Fitting a nanobody to a bacterial transcriptional antiterminator

A surface that mixes hydrocarbon with charge asks two things of a binder: it must cover the nonpolar side chains without stranding the polar groups it separates from water. Such a site, with leucines and valines set among acidic residues, lies on a transcriptional antiterminator from a BD1-7 clade bacterium. All structures and binding outcomes here are predictions from a model, and none has been measured in an assay.

The target sequence is: MVSCQLYDYIEIACLYRIPVDLTLVSDALVEGIAVDTCIELGAEFMVLDHLELAKASDEPQRLKIDISTIKIMAARVKNPHFDQVNFIEET

The starting nanobody is: QVQLQESGGGLVQAGGSLRLSCVASGRSVSKLMMVWFRQAPGKERKFVAAIVDTTTSYAESVKGRFTISRDNAKNTVHLQMNSLKPEDTAVYYCHSYDLRLGRDYWGKGTQVTVSS

Here is the predicted structure of the unmutated complex.
């Protein structure tokens, strides 16, 4: 479950188009520029622009990452808002 | 380190189906972003489909016709291609980028030819 405070960091990343690395609950890593959020079929998604895939397709390639699957979001550039945000508490 | 091997290509009539496989070694596909690209002769390599964790993404030109999936037990990623068209003719490449090591991994490709 994602708290309102953690969701605010996602919105900040999207507002300022911060490049991020996401660590997912599977330990998979995915990178991209945060650009938007959306709701599909009742689930909330973070939308990333994936620059390497975009170059390889000559079209924007946006990855929709289910916010509930994000474990860690880390900024790829220094910024005044965050360095790393942990989304899932481990008990 | 990671090695990728594609299979399943061939010649098929328009409207037909093919299933491509990409077997990985060296790392678990469950921890990688696995991507299919294709390249028609004389064209740039184009994105087809990607899978990472529970997320899949598709190029608009294949959406609804192609399905990417993962078999973690066999460390394999599949591309089910239905309703094939002549414009799907290309060499299909399996790819992964290891963000931790900063390395690209590419298979050698498998030819798909769709006749009209």

Residues are numbered sequentially along each chain, not by an antibody scheme. The nanobody's CDR1 and framework meet a helical stretch of the target around Leu53, while CDR2 and CDR3 lie against its strands. Each round makes substitutions in the incumbent, the best design so far, and is judged against it.

It would seem that M33E/S57T/L99G leaves predicted affinity far lower. In the starting design, Met33 of CDR1 rests against the target's His50, Leu53 and Leu63, Ser57 of CDR2 grazes target residues 61 to 63, and Leu99 of CDR3 covers target Leu29, Val30 and Glu31. The variant cannot be placed reliably. A carboxylate among leucines is a plausible cause, but the three substitutions cannot be separated.

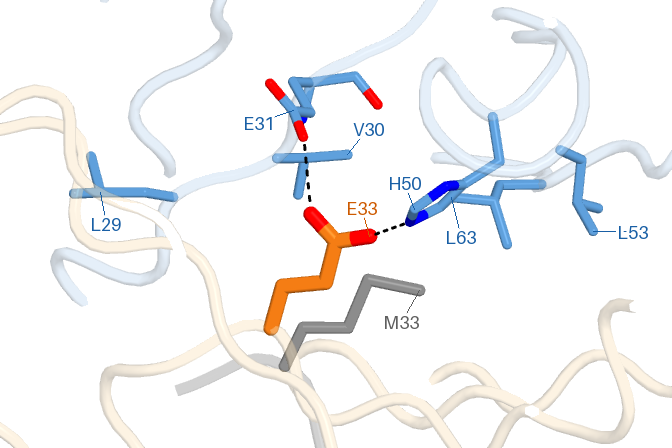
M33E, with the old side chain in gray, the new in orange, and target residues including His50, Leu53 and Leu63 in blue. Here and below, any dashes link polar atoms that lie close in one sampled model; the text counts only contacts that most of the models share.

Upon Y97R, the complex is predicted to form more readily, and this variant becomes the incumbent. Tyr97 of CDR3 only brushes the target's Glu52, and the arginine has no persistent partner. Contacts therefore do not explain the gain, although a positive charge may suit this acidic neighborhood.

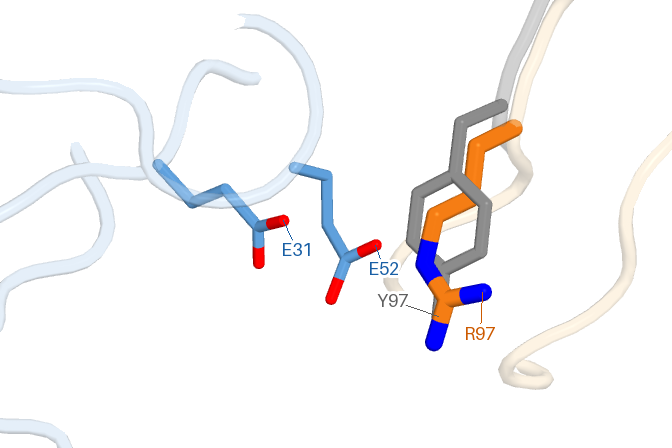
Y97R, shown with target Glu31 and Glu52.

Should L99G be adopted alone, the target is expected to be held more weakly. Glycine gives up the leucine's cover of target Leu29, Val30 and Glu31, keeping only a glancing contact with Leu29. Elsewhere, the binder's Asp53 loses its hydrogen bond to target Ser26, and its Glu60 approaches the like charge of target Glu59. Lost nonpolar contact probably contributes, and Leu99 stays.

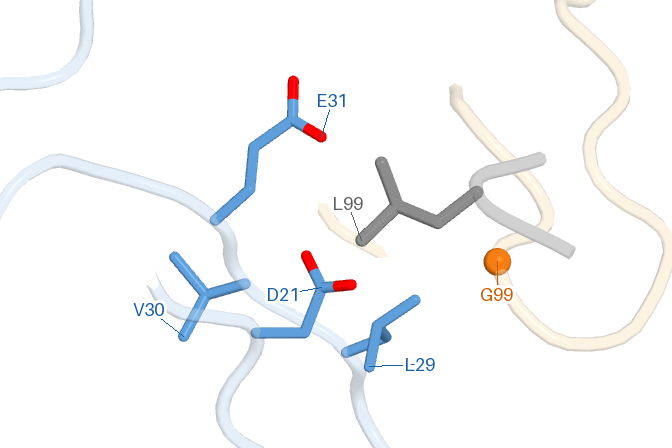
L99G, shown with target Leu29, Val30 and Glu31.

If the binder undergoes L99V, its modelled complex forms about as readily, so the incumbent stands. Valine no longer reaches target Val30 but still lies against Leu29 and Glu31, and the binder's Arg97 gains a salt bridge to that glutamate. A shorter aliphatic group appears sufficient here.

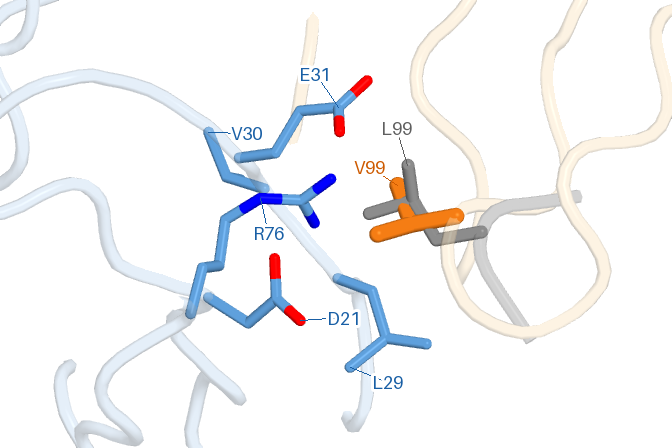
L99V, shown with target Leu29, Val30 and Glu31.

The T55R variant is predicted to be a far weaker binder than the incumbent. Thr55 of CDR2 sits against the target strand at Leu63, Lys64 and Ile65 and hydrogen bonds to the Lys64 backbone. With arginine, the model finds no dependable arrangement, perhaps because so long a side chain cannot fit against the strand.

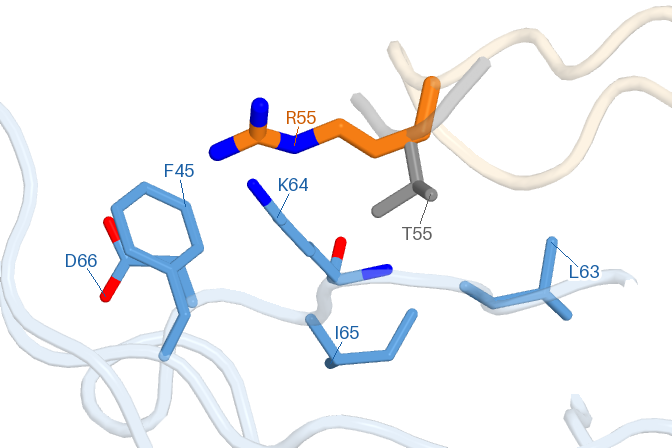
T55R, shown with target Leu63, Lys64, Ile65 and Asp66.

It would seem that V35S lowers predicted affinity. Val35 of CDR1 touches the target's helical Leu53, whereas serine makes no lasting contact. A new salt bridge from the binder's Arg97 to target Glu52 does not rescue the variant, which suggests that nonpolar cover of the leucine matters.

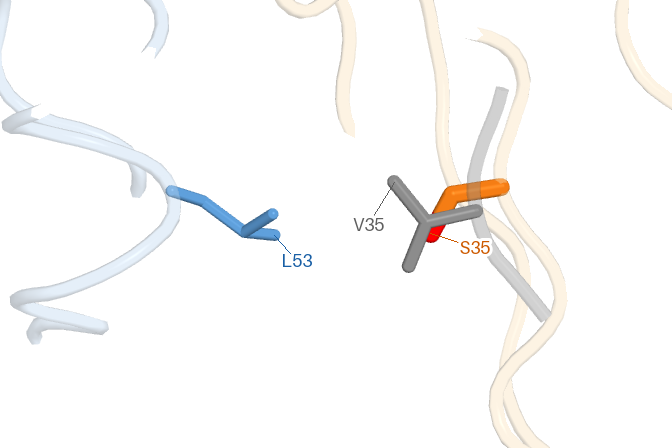
V35S, shown with target Leu53.

Upon T55D, the computed complex forms far less readily. The threonine's contacts with target Leu63, Lys64 and Ile65 give way to an uncertain placement. Aspartate is close to threonine in size, so the likelier difficulty is the cost of stripping water from a charge beside nonpolar side chains and backbone.

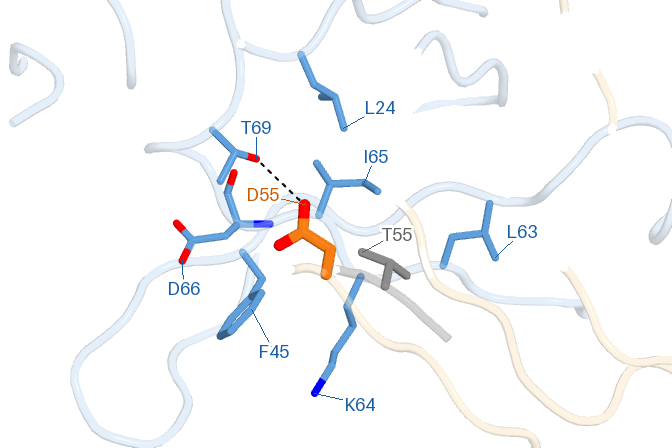
T55D, shown with target residues including Leu63, Lys64, Ile65 and Asp66.

Should V52Y be adopted, the predicted hold on the target is far weaker. Val52 of CDR2 meets target Val30 in a compact hydrocarbon contact. The tyrosine variant has no trustworthy docking, possibly because the ring needs more room than the site offers.

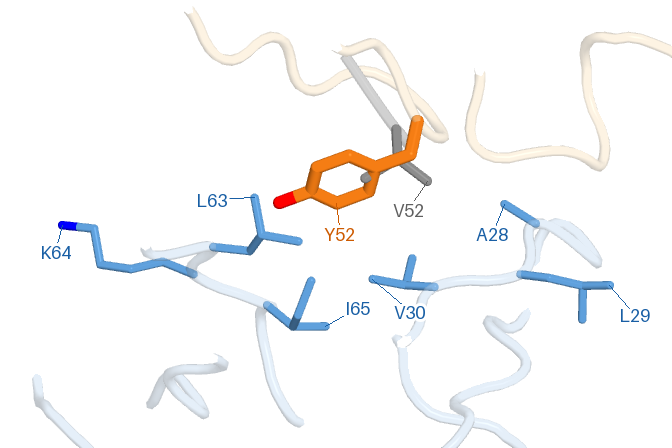
V52Y, shown with target residues including Val30, Leu63 and Ile65.

If the binder undergoes S57Y/Y58Q/R97N, its complex is expected to form far less readily. In the incumbent's CDR2, Ser57 hydrogen bonds to target Gln61, and Tyr58 skims target Glu59 and Gln61. The variant adds bulk at 57, removes a ring at 58 and gives up the charge at 97. Its position on the target is unresolved, and no single substitution can be blamed.

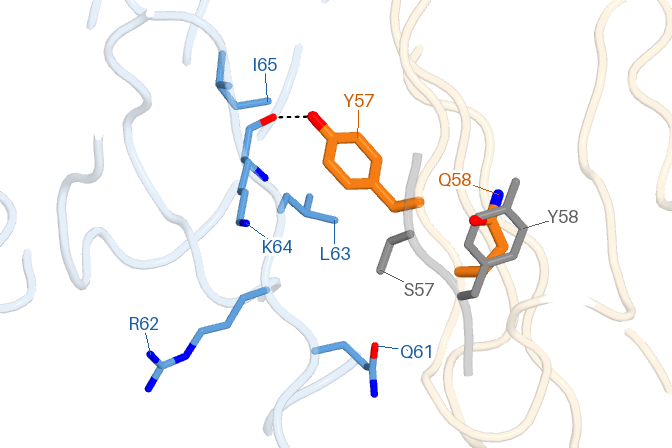
S57Y and Y58Q, shown with target residues Gln61 through Ile65.

The A50F variant is a far weaker predicted binder than the incumbent. Ala50 of CDR2 scarcely reaches target Leu53, while phenylalanine presses on both Leu53 and Leu63. These seemingly favorable contacts do not account for the loss; the ring may crowd an interface that fits around a methyl group.

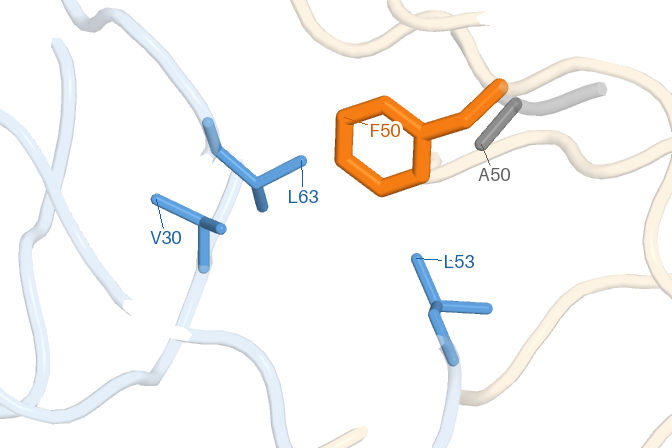
A50F, shown with target Val30, Leu53 and Leu63.

It would seem that T55Y leaves computed affinity far lower. Tyrosine trades the threonine's contact with target Leu63 and bond to the Lys64 backbone for contact with Leu24 and hydrogen bonds to Thr69 and the Asp66 backbone. The binder's Lys31, Asp53 and Ser57 also gain contacts, but its framework Phe47 leaves target Ala56 and Ser57. The ring may be accommodated only by disturbing the fit at the helix.

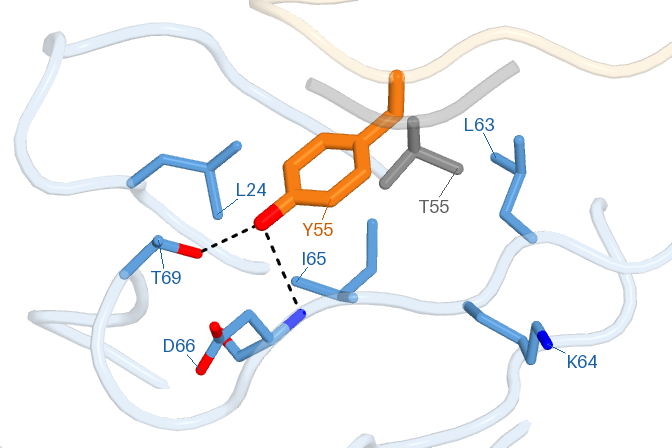
T55Y, shown with target residues including Leu24, Ile65, Asp66 and Thr69.

Upon S30P/V52S/R97G, the modelled complex forms far less readily and has no well-defined geometry. Ser30 of CDR1 lies lightly against target Ser26 and Ala28, and proline restricts its backbone. The other substitutions remove the valine that meets target Val30 and the positive charge at 97. Any of these could contribute.

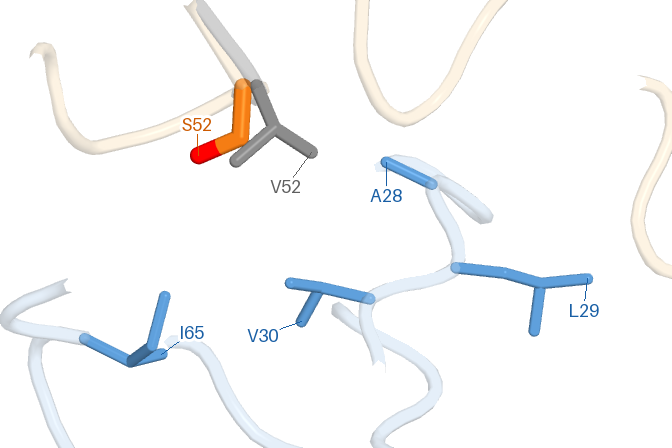
V52S, with the variant laid onto the earlier design's pose, shown with target Ala28, Leu29, Val30 and Ile65.

Should L99Y be adopted, the target is predicted to be held more weakly. Tyrosine keeps contact with target Glu31 and hydrogen bonds to His50, but abandons Leu29 and Val30. Taken with glycine and valine, this suggests that position 99, in this incumbent, does best when it covers target Leu29.

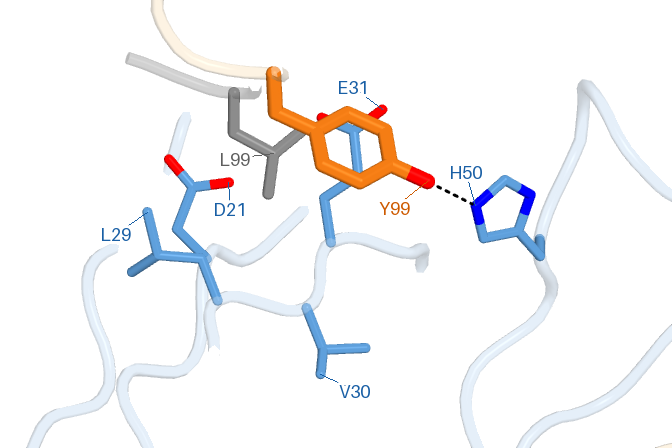
L99Y, shown with target residues including Leu29, Glu31 and His50.

If the binder undergoes D53R, its complex is expected to form far less readily. Asp53 of CDR2 nestles against target Leu24 and hydrogen bonds to Ser26, whereas the arginine variant cannot be located with confidence. This spot appears to prefer a short hydrogen bond acceptor, despite the target's overall acidity.

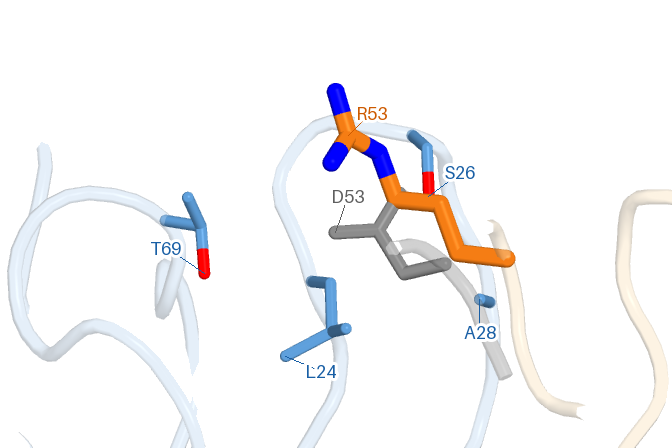
D53R, shown with target Leu24, Ser26, Ala28 and Thr69.

The T55A variant is predicted to be a stronger binder, and it becomes the incumbent. Alanine gives up the hydrogen bond to the target's Lys64 backbone and only grazes Leu63, Lys64 and Ile65. The binder's Met33 also loses target Leu63, and its Glu60 nears target Glu59. These changes do not explain the gain, but alongside arginine, aspartate and tyrosine, the result suggests that being small and uncharged matters more here than that hydrogen bond.

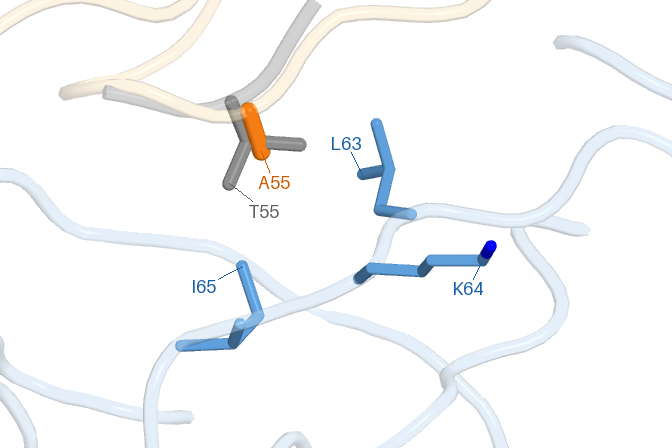
T55A, shown with target Leu63, Lys64 and Ile65.

It would seem that G102R leaves predicted affinity about where it was, and the incumbent is retained. Gly102 of CDR3 has no regular contact with the target. Arginine comes near the like charge of target Arg76 and finds no acidic partner, so it apparently has little to offer in this arrangement.

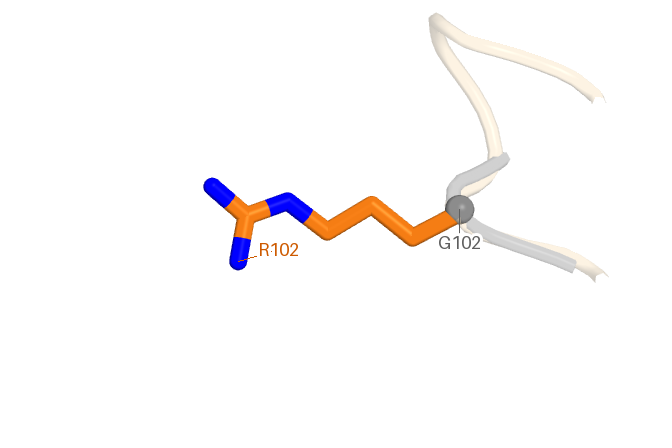
G102R, with no target residue close enough to be drawn.

Upon A55S/L99G/G102R, the complex is predicted to form more readily, and all three substitutions are carried forward. The nanobody shifts on the target. Where alanine made only light contact, Ser55 lies against target Ile65 and hydrogen bonds to the Asp66 backbone. Gly99 gives up most of the leucine's contact, while Arg102 now forms salt bridges with target Asp21 and Glu31, though it remains near Arg76.

The shift also lets the binder's Ser30 hydrogen bond to target Ser26, its Lys31 pair with target Asp27, and its Met33 regain target Leu63. In exchange, framework Lys46 leaves target Asp58 and Phe47 leaves target Leu53. Since L99G alone was unfavorable and G102R alone neutral, the substitutions may depend on one another, perhaps with glycine freeing the loop to place the arginine. Serine was not tried alone, so the credit cannot be divided.

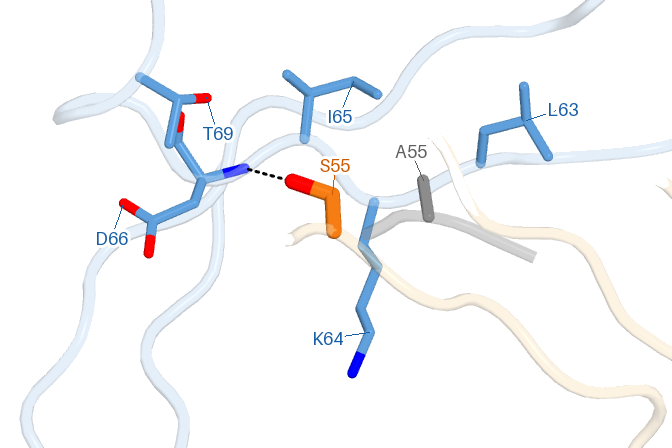
A55S, shown with target residues including Ile65, Asp66 and Thr69.

This last incumbent, Y97R/T55S/L99G/G102R relative to the start, is the best design overall, with a confidently modelled interface and far better predicted binding than the starting nanobody.

Its sequence is: QVQLQESGGGLVQAGGSLRLSCVASGRSVSKLMMVWFRQAPGKERKFVAAIVDTSTSYAESVKGRFTISRDNAKNTVHLQMNSLKPEDTAVYYCHSRDGRLRRDYWGKGTQVTVSS

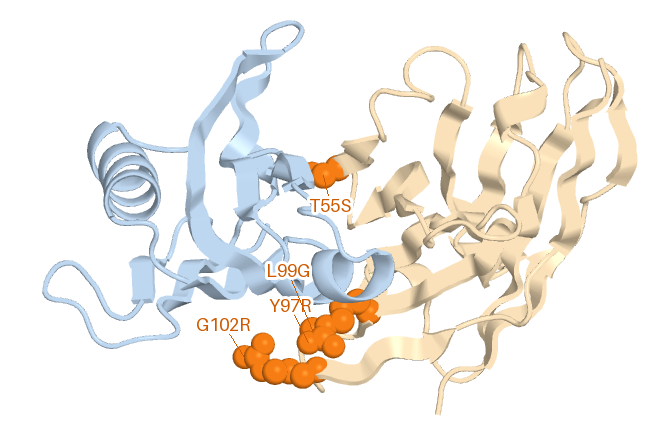
The final complex, with the target in pale blue, the binder in pale orange and side chains that differ from the start as orange spheres.

The predictions favor a binder that covers the target's Leu53, Leu63 and Leu24 with nonpolar side chains, supplied here by Met33, Val35, Phe37 and Val52. Along CDR2 they favor compact residues: alanine at 50, aspartate at 53 to hydrogen bond near target Ser26, and alanine or serine at 55 beside target Ile65. At the acidic margin they favor positive charges, with the binder's Arg97 and Arg102 reaching target Glu31, Arg102 also reaching Asp21, and Lys31 pairing with Asp27. Position 99 prefers leucine or valine in the earlier arrangement, and glycine succeeds only together with Ser55 and Arg102. The predictions disfavor aromatic rings at 50, 52, 55 and 99, either charge at 55, arginine at 53 and serine at 35, even where the substitution brings new contacts.